# Nanobody substitutions against a clostridial prephenate dehydrogenase

The target was prephenate dehydrogenase from Clostridia, possibly a single domain of it. The site combined a hydrophobic helical surface with neighbouring loops and acidic edges.

Target sequence: MLRTPKDTFHLKGHSTYLYELICTVPDRPGSIALITGLLGEEEINISDLEILRIREGEGGTIRLGFKTEREVERAFQVLCKADIAVKRRR

Starting nanobody: QVQLQESGGGLVQAGGSLRLSCAASGRNPRLRIMGWFRQAPGKEREFVAAVYRLGGYTYYADSVKGRFTISRDNAKNTVFLQMNSLKPEDTAVYYCAGNKRFSLKLTEDRFDYWGKGTQVTVSS

Folding the sequences together gives this model.
Amino acid sequence: MLRTPKDTFHLKGHSTYLYELICTVPDRPGSIALITGLLGEEEINISDLEILRIREGEGGTIRLGFKTEREVERAFQVLCKADIAVKRRR
Amino acid sequence: QVQLQESGGGLVQAGGSLRLSCAASGRNPRLRIMGWFRQAPGKEREFVAAVYRLGGYTYYADSVKGRFTISRDNAKNTVFLQMNSLKPEDTAVYYCAGNKRFSLKLTEDRFDYWGKGTQVTVSS
């Protein structure tokens, strides 16, 4: 249940991004930078990034937002081929 | 097609140092990942160190952290392994490895290109 009313406040990322991936990021220096850099090299625009959880020694979970289905599907394929644990949220 | 050529192996006493080099050449020799594996007699090949082209991030096996340093020269498509405080258990054939594809997994099956290997022998 969302705590923000529909007419008062919308997080711009939530209201403008229909397509999301959830990535498990290894606990190694630069893992997030490597993932975003990889997508950048593949010319895939990331419209939003949110760190959902960071656990010392176990890595973390990030959410990547995309504006189009084409972008999220391309990103999904690129990340899977790079052996990054990724799931399509929507 | 990429060819990897190692140099710098040899015999050294325990506590000593060696520096390995590996140059990539051939068609489109720009590798997203370069690194080193090693294989001691009777053992499986194991990961030693790797460096990503993107950002220059480095990763090491626990057994070599603090003693070995990996670096790369992207202009020369060359990777180096500085090995300090060498121990007899570091004795192995050291293989340069590389991949044009990006992967966060640093297991040997994720590397497409391999050098012929260079012997490093550490005497006690």
């Amino acid at each position: 249940m969302l705590r923000t009313p529909k007419d008062t406040f919308h997080l711009k990322g939530h209201s403008t991004y229909l397509y999301e991936l959830i990535c498990t990021v290894p606990d190694r220096p630069g893992s997030i930078a490597l993932i975003t850099g990889l997508l950048g090299e593949e010319e895939i625009n990331i419209s939003d990034l949110e760190i959902l959880r960071i656990r010392e020694g176990e890595g973390g979970t990030i959410r990547l937002g995309f504006k189009t289905e084409r972008e999220v599907e391309r990103a999904f394929q690129v990340l899977c081929k790079a052996d990054i644990a990724v799931k399509r949220r929507r | 097609q990429v060819q990897l050529q190692e140099s710098g192996g040899g015999l050294v006493q325990a506590g000593g140092s060696l520096r390995l080099s590996c140059a990539a050449s051939g068609r489109n020799p720009r590798l997203r990942i370069m690194g080193w594996f090693r294989q001691a007699p009777g053992k499986e090949r194991e990961f030693v160190a790797a460096v990503y082209r993107l950002g220059g991030y480095t990763y090491y096996a626990d057994s070599v952290k603090g003693r070995f340093t990996i670096s790369r020269d992207n202009a020369k498509n060359t990777v180096f392994l500085q090995m300090n405080s060498l121990k007899p258990e570091d004795t192995a054939v050291y293989y340069c490895a590389g991949n044009k594809r990006f992967s966060l997994k640093l297991t040997e099956d994720r590397f497409d290109y391999w050098g012929k290997g260079t012997q490093v022998t550490v005497s006690s």

Numbering ran sequentially along each chain, without an antibody scheme. Structures and outcomes alike came from a prediction model's assessment of the interface, not from experiments. Each variant was built on and compared with the template, the best design so far.

## S to Y at position 103

In CDR3, S103 hydrogen-bonded to target D83. Tyrosine made a poorer predicted binder. Its ring lay against target A82 and D83, but the hydrogen bond disappeared, as did binder L104's backbone bond to target A82. The bulk probably displaced the loop.

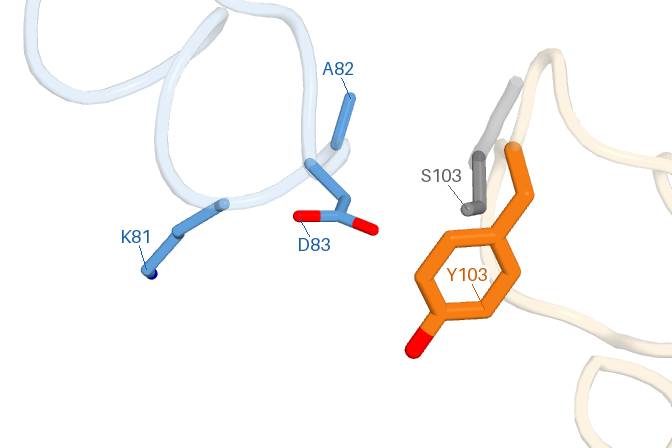
S to Y at position 103 near target K81, A82 and D83, with the old side chain gray, the new orange and target residues blue. These views use one predicted model apiece and draw its polar contacts as dashes; a bond that most other predictions lack is treated as absent in the text.

## L to W at position 54, Y to H at 57, Y to V at 59, S to I at 103

The three original CDR2 residues shared target L34, while S103 bonded to target D83. This variant was far less likely to bind, by the model. It could not be placed reliably, and no single substitution could be blamed.

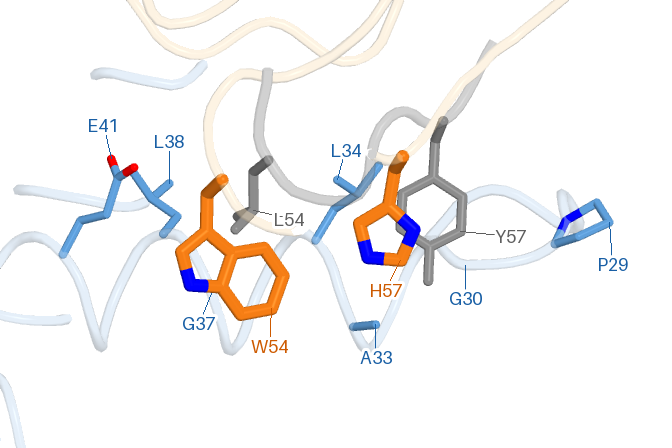
L to W at position 54 and Y to H at 57 near target A33, L34 and G37.

## K to I at position 105

Binder K105 rested against target D83. With isoleucine, weaker binding was expected. I105 made no lasting contact, and binder S103 and L104 each lost a hydrogen bond, although R101 gained a salt bridge to target D83. Lysine probably suited this acidic edge better.

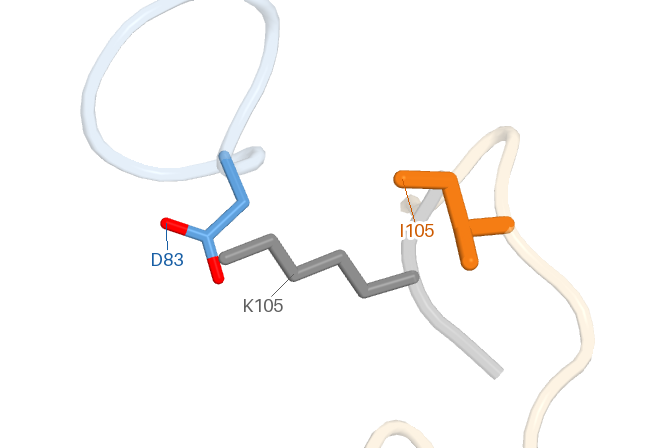
K to I at position 105 near target D83.

## R to Y at position 32

In CDR1, R32 formed salt bridges with target E41 and E42. Tyrosine lowered the modelled likelihood of binding. It touched target L38 and hydrogen-bonded to E41, which also paired with binder R30 and R53. These gains apparently could not replace the double bridge.

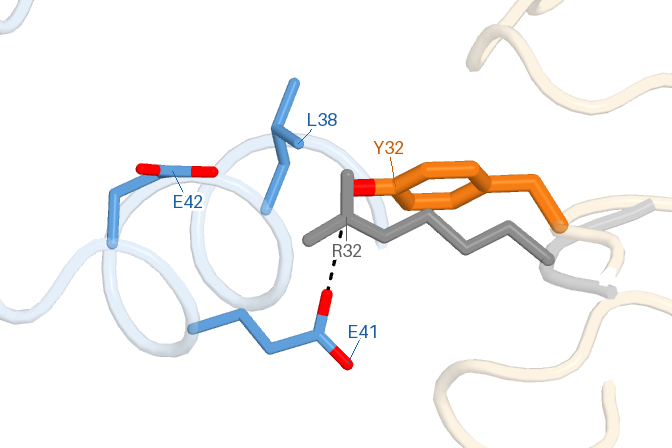
R to Y at position 32 near target L38, E41 and E42.

## L to I at position 104

Binder L104 touched target P26, L34, I35 and I84, with backbone bonds to R28 and A82. The isoleucine variant was a better predicted binder and became the template. I104 kept both bonds and exchanged target I35 for D83, while binder R101 bonded to target K81's backbone. Branching nearer the backbone may have suited the loop's shape.

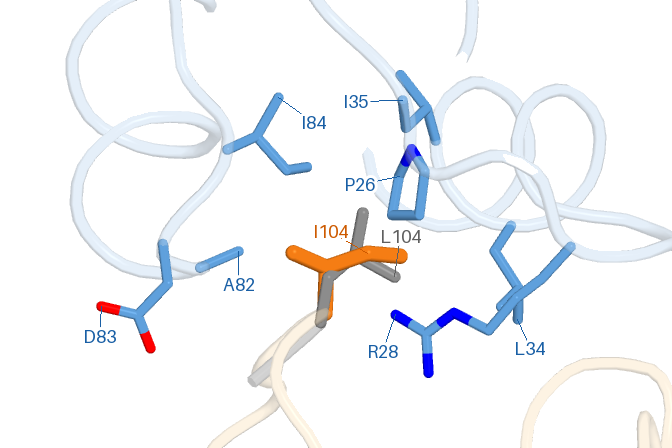
L to I at position 104 near target P26, L34, D83 and I84.

## Y to K at position 57

Binder Y57 covered target G30, A33 and L34. Lysine was expected to give a weaker binder. It reached only L34 of these, and binder R32 lost its bridge to target E41. A flexible, charged chain probably covered this nonpolar patch poorly.

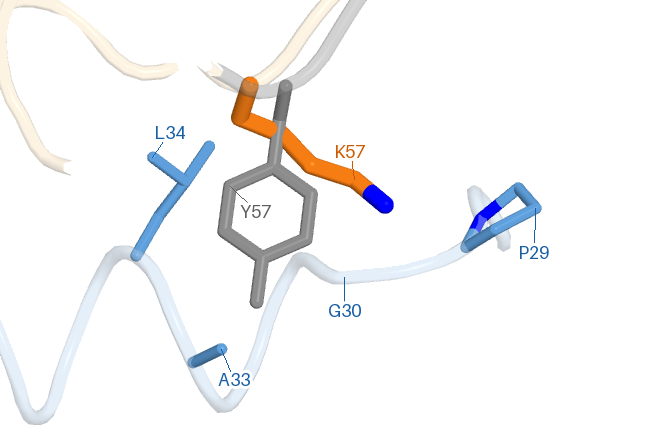
Y to K at position 57 near target G30, A33 and L34.

## L to S at position 54

In this template, L54 contacted target L34, G37, L38 and E41. Serine left the nanobody less likely to bind, by the model. It offered only a hydrogen bond to target E41, apparently too little to repay the lost hydrophobic contact.

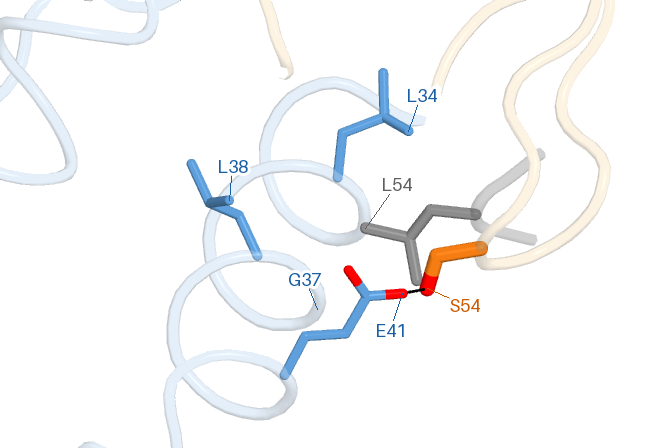
L to S at position 54 near target L34, G37, L38 and E41.

## Y to F at position 52, L to I at 54, Y to I at 57, Y to W at 59

All four original residues met target L34, and Y59 also touched target R28 and P29. Together, the substitutions produced a better predicted binder, the new template.

Positions 52, 54 and 57 kept their partners. W59 reached target P26 and retained the hydrogen bond to P29's backbone. Binder R53 gained a bridge to target E41, while binder R101 and I104 lost their bonds to target K81 and R28. The hydrophobic fit may have improved, but no substitution was isolated.

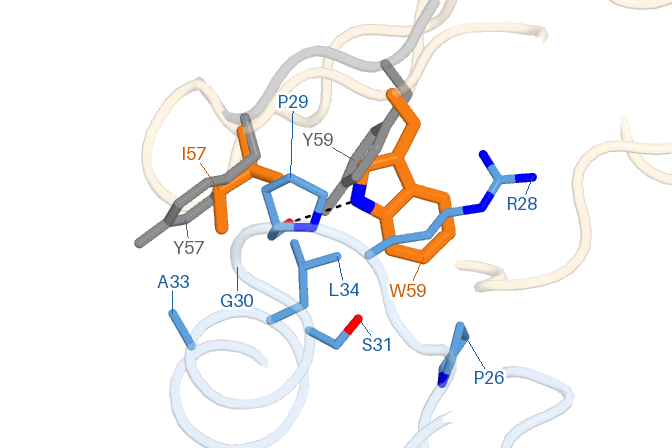
Y to W at position 59 and Y to I at 57 near target P26, P29 and L34.

## L to F at position 31

Binder L31 had no stable target partner. Predicted binding was essentially unchanged with phenylalanine, and the template kept leucine. F31 found no partner either, consistent with a position outside the interface.

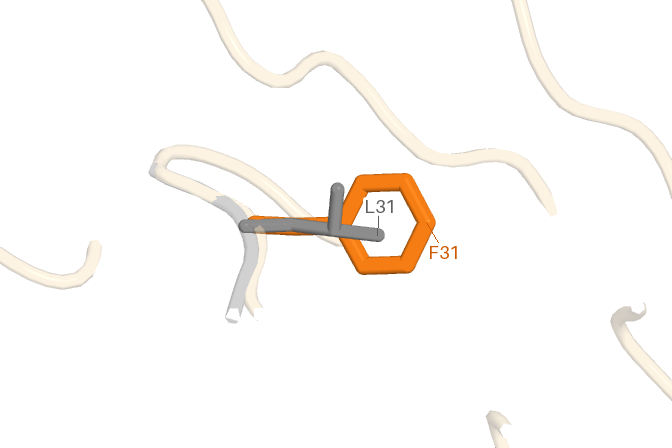
L to F at position 31, with no target residue close enough to draw.

## R to A at position 32, W to S at 59, I to S at 104, K to R at 105

Binder R32 bridged the target glutamates, W59 and I104 shared target P26, and K105 met target D83. A much poorer predicted binder resulted, with no dependable binding orientation. Removing charge pairing and hydrophobic bulk together probably cost too much.

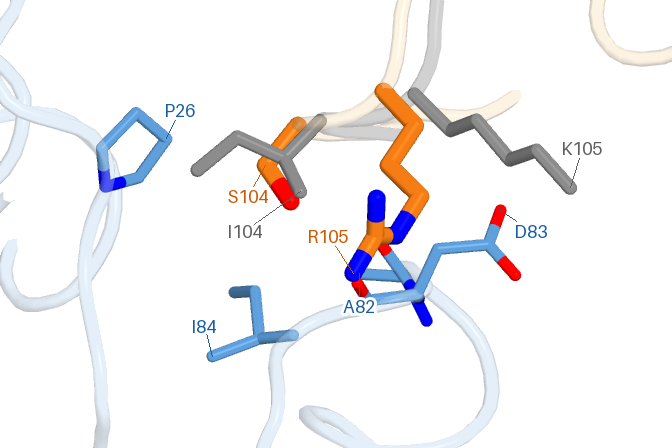
I to S at position 104 and K to R at 105, overlaid on the template's pose near target P26, D83 and I84.

## I to G at position 57

Binder I57 lay over target G30, A33 and L34. Glycine was expected to weaken binding greatly. Those contacts vanished, binder I54 lost target L34 and L38, and binder W59 lost its hydrogen bond. The side chain seemed to support the surrounding CDR2 contacts.

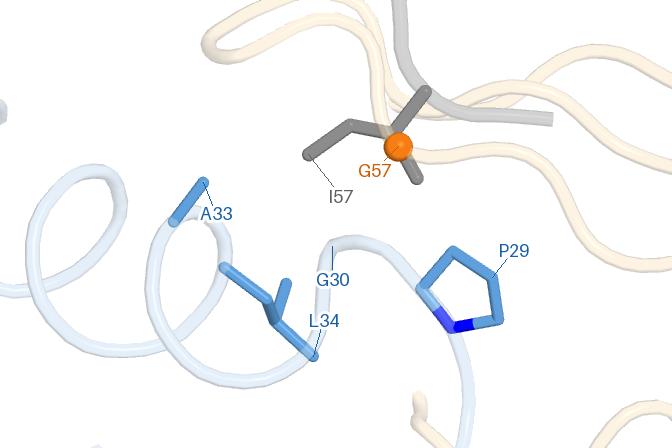
I to G at position 57 near target G30, A33 and L34.

## R to N at position 32, I to V at 54, I to F at 57, S to L at 103

Binder R32 and S103 engaged the acidic edges, while both isoleucines touched target L34. The model made this variant far less likely to bind. Its placement was too uncertain for contacts to explain the result.

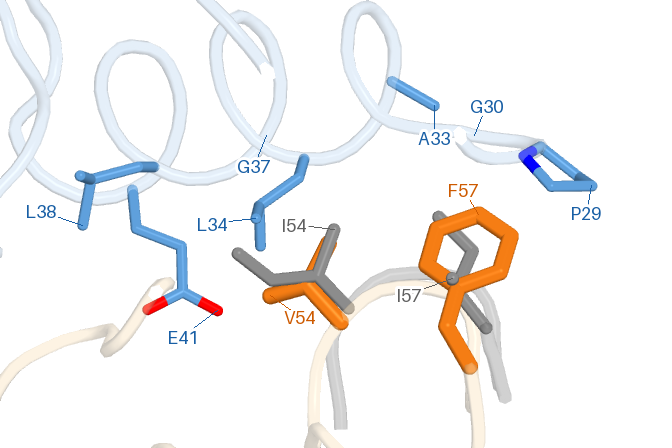
I to V at position 54 and I to F at 57 near target A33, L34 and G37.

## N to D at position 28, I to L at 54, I to Y at 57, W to Y at 59

Binder N28 made no persistent contact; the other three, reverting here to their starting residues, surrounded target L34. The combination was a far poorer predicted binder. CDR2 kept most contacts but lost those with target L38 and P26, along with binder R53's salt bridge. Binder I104 and L106 gained contacts with target R28. These modest shifts did not clearly explain the drop, and the added negative charge was never tested alone.

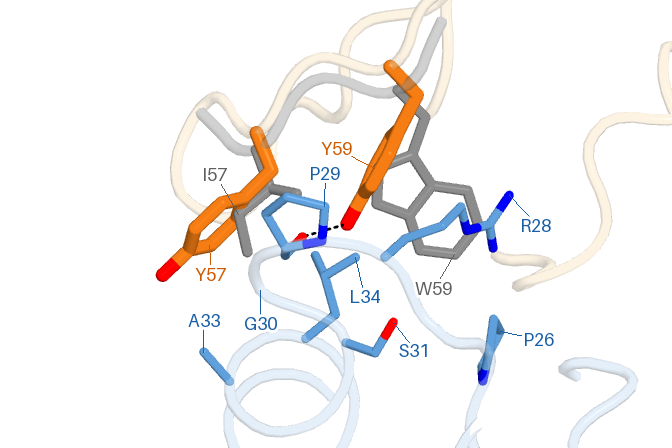
W to Y at position 59 and I to Y at 57 near target P26, P29 and L34.

## N to S at position 99

In CDR3, N99 lacked a steady target partner. Serine made the nanobody more likely to bind, by the model, and entered the template. S99 also had no partner, so contacts did not explain the gain.

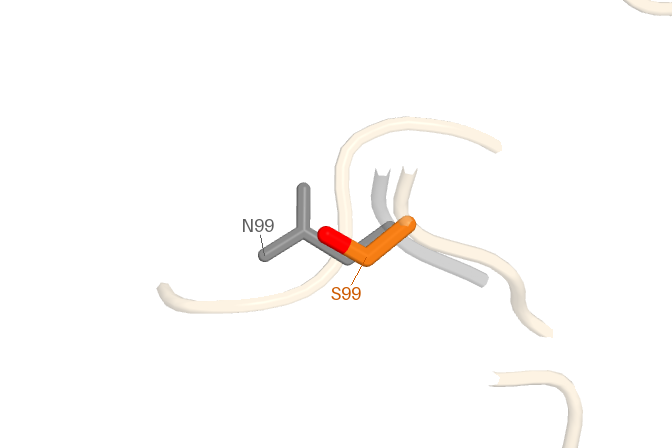
N to S at position 99, with no target residue close enough to draw.

## R to D at position 32

Binder R32 still paired with target E41 and E42. Aspartate gave a poorer predicted binder. It held no contact, plausibly because the glutamates repelled it.

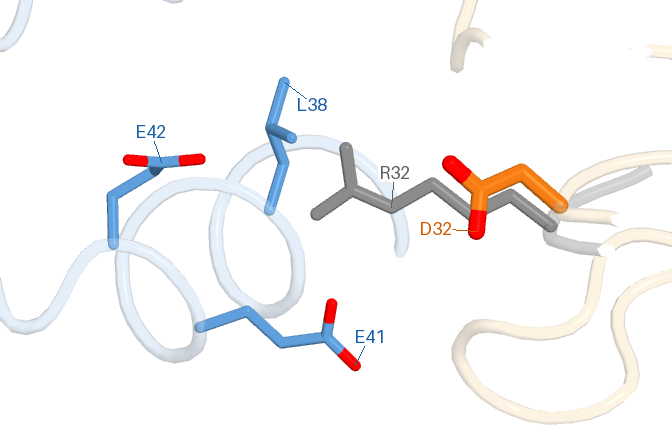
R to D at position 32 near target E41 and E42.

## F to L at position 52

Binder F52 leaned on target L34. The leucine variant was expected to be a much weaker binder. L52 only grazed that residue, and binder I54 lost target L34, G37 and L38. The ring probably helped seat its neighbour.

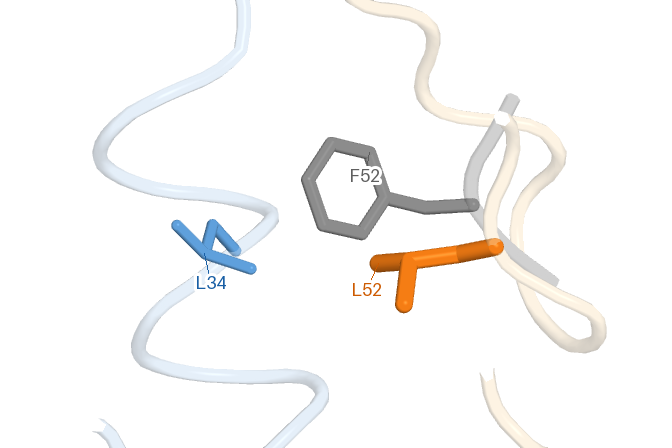
F to L at position 52 near target L34.

## R to H at position 32

Histidine replaced the arginine bridging target E41 and E42. Binding became less likely, by the model. H32 merely brushed target E41; shorter and mostly neutral, it presumably could not reproduce the charge pairing.

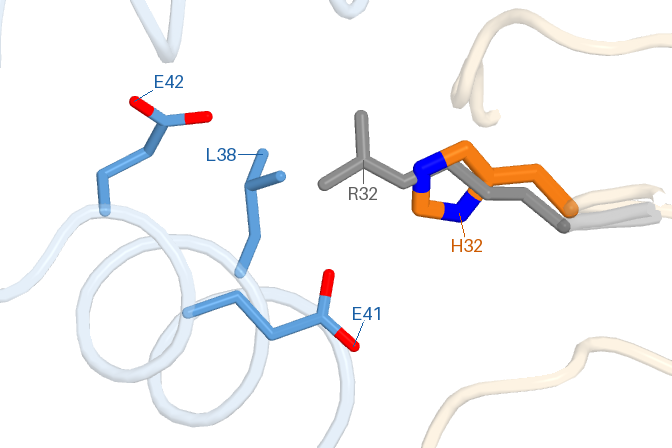
R to H at position 32 near target E41 and E42.

## The final design and the target's preferences

The best design carried Y to F at position 52, L to I at 54, Y to I at 57, Y to W at 59, N to S at 99 and L to I at 104. It was a far better predicted binder than the start, with a confidently modelled interface.

Final sequence: QVQLQESGGGLVQAGGSLRLSCAASGRNPRLRIMGWFRQAPGKEREFVAAVFRIGGITWYADSVKGRFTISRDNAKNTVFLQMNSLKPEDTAVYYCAGSKRFSIKLTEDRFDYWGKGTQVTVSS

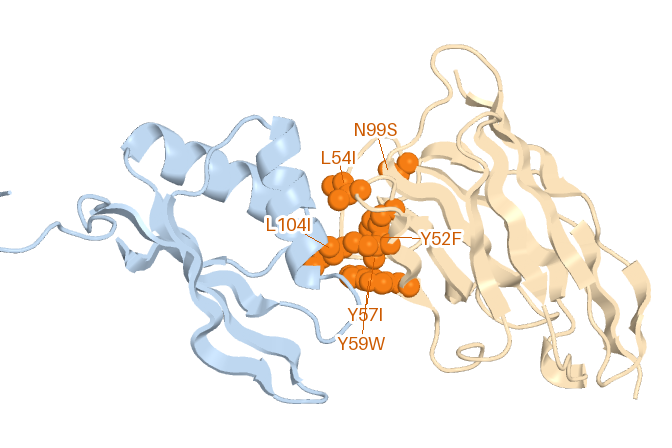
The final complex, with the target pale blue, the binder pale orange and side chains differing from the start as orange spheres.

The predictions favored hydrophobic CDR2 coverage around target L34: an aromatic ring at binder position 52, isoleucines at 54 and 57, and tryptophan at 59, adopted as a set. In CDR3, they favored isoleucine at 104 against target P26 and I84, and serine at 99 for unclear reasons. Binder F102 touched target L34, L38 and A82 but was never varied.

At the acidic edges, they favored binder R32 opposite target E41 and E42, and small, polar S103 with positive K105 beside target D83, which the untested binder R110 also bridged. They disfavored losing the positive charge at 32 or 105, a bulky residue at 103, leucine at 52, serine at 54, and lysine or glycine at 57.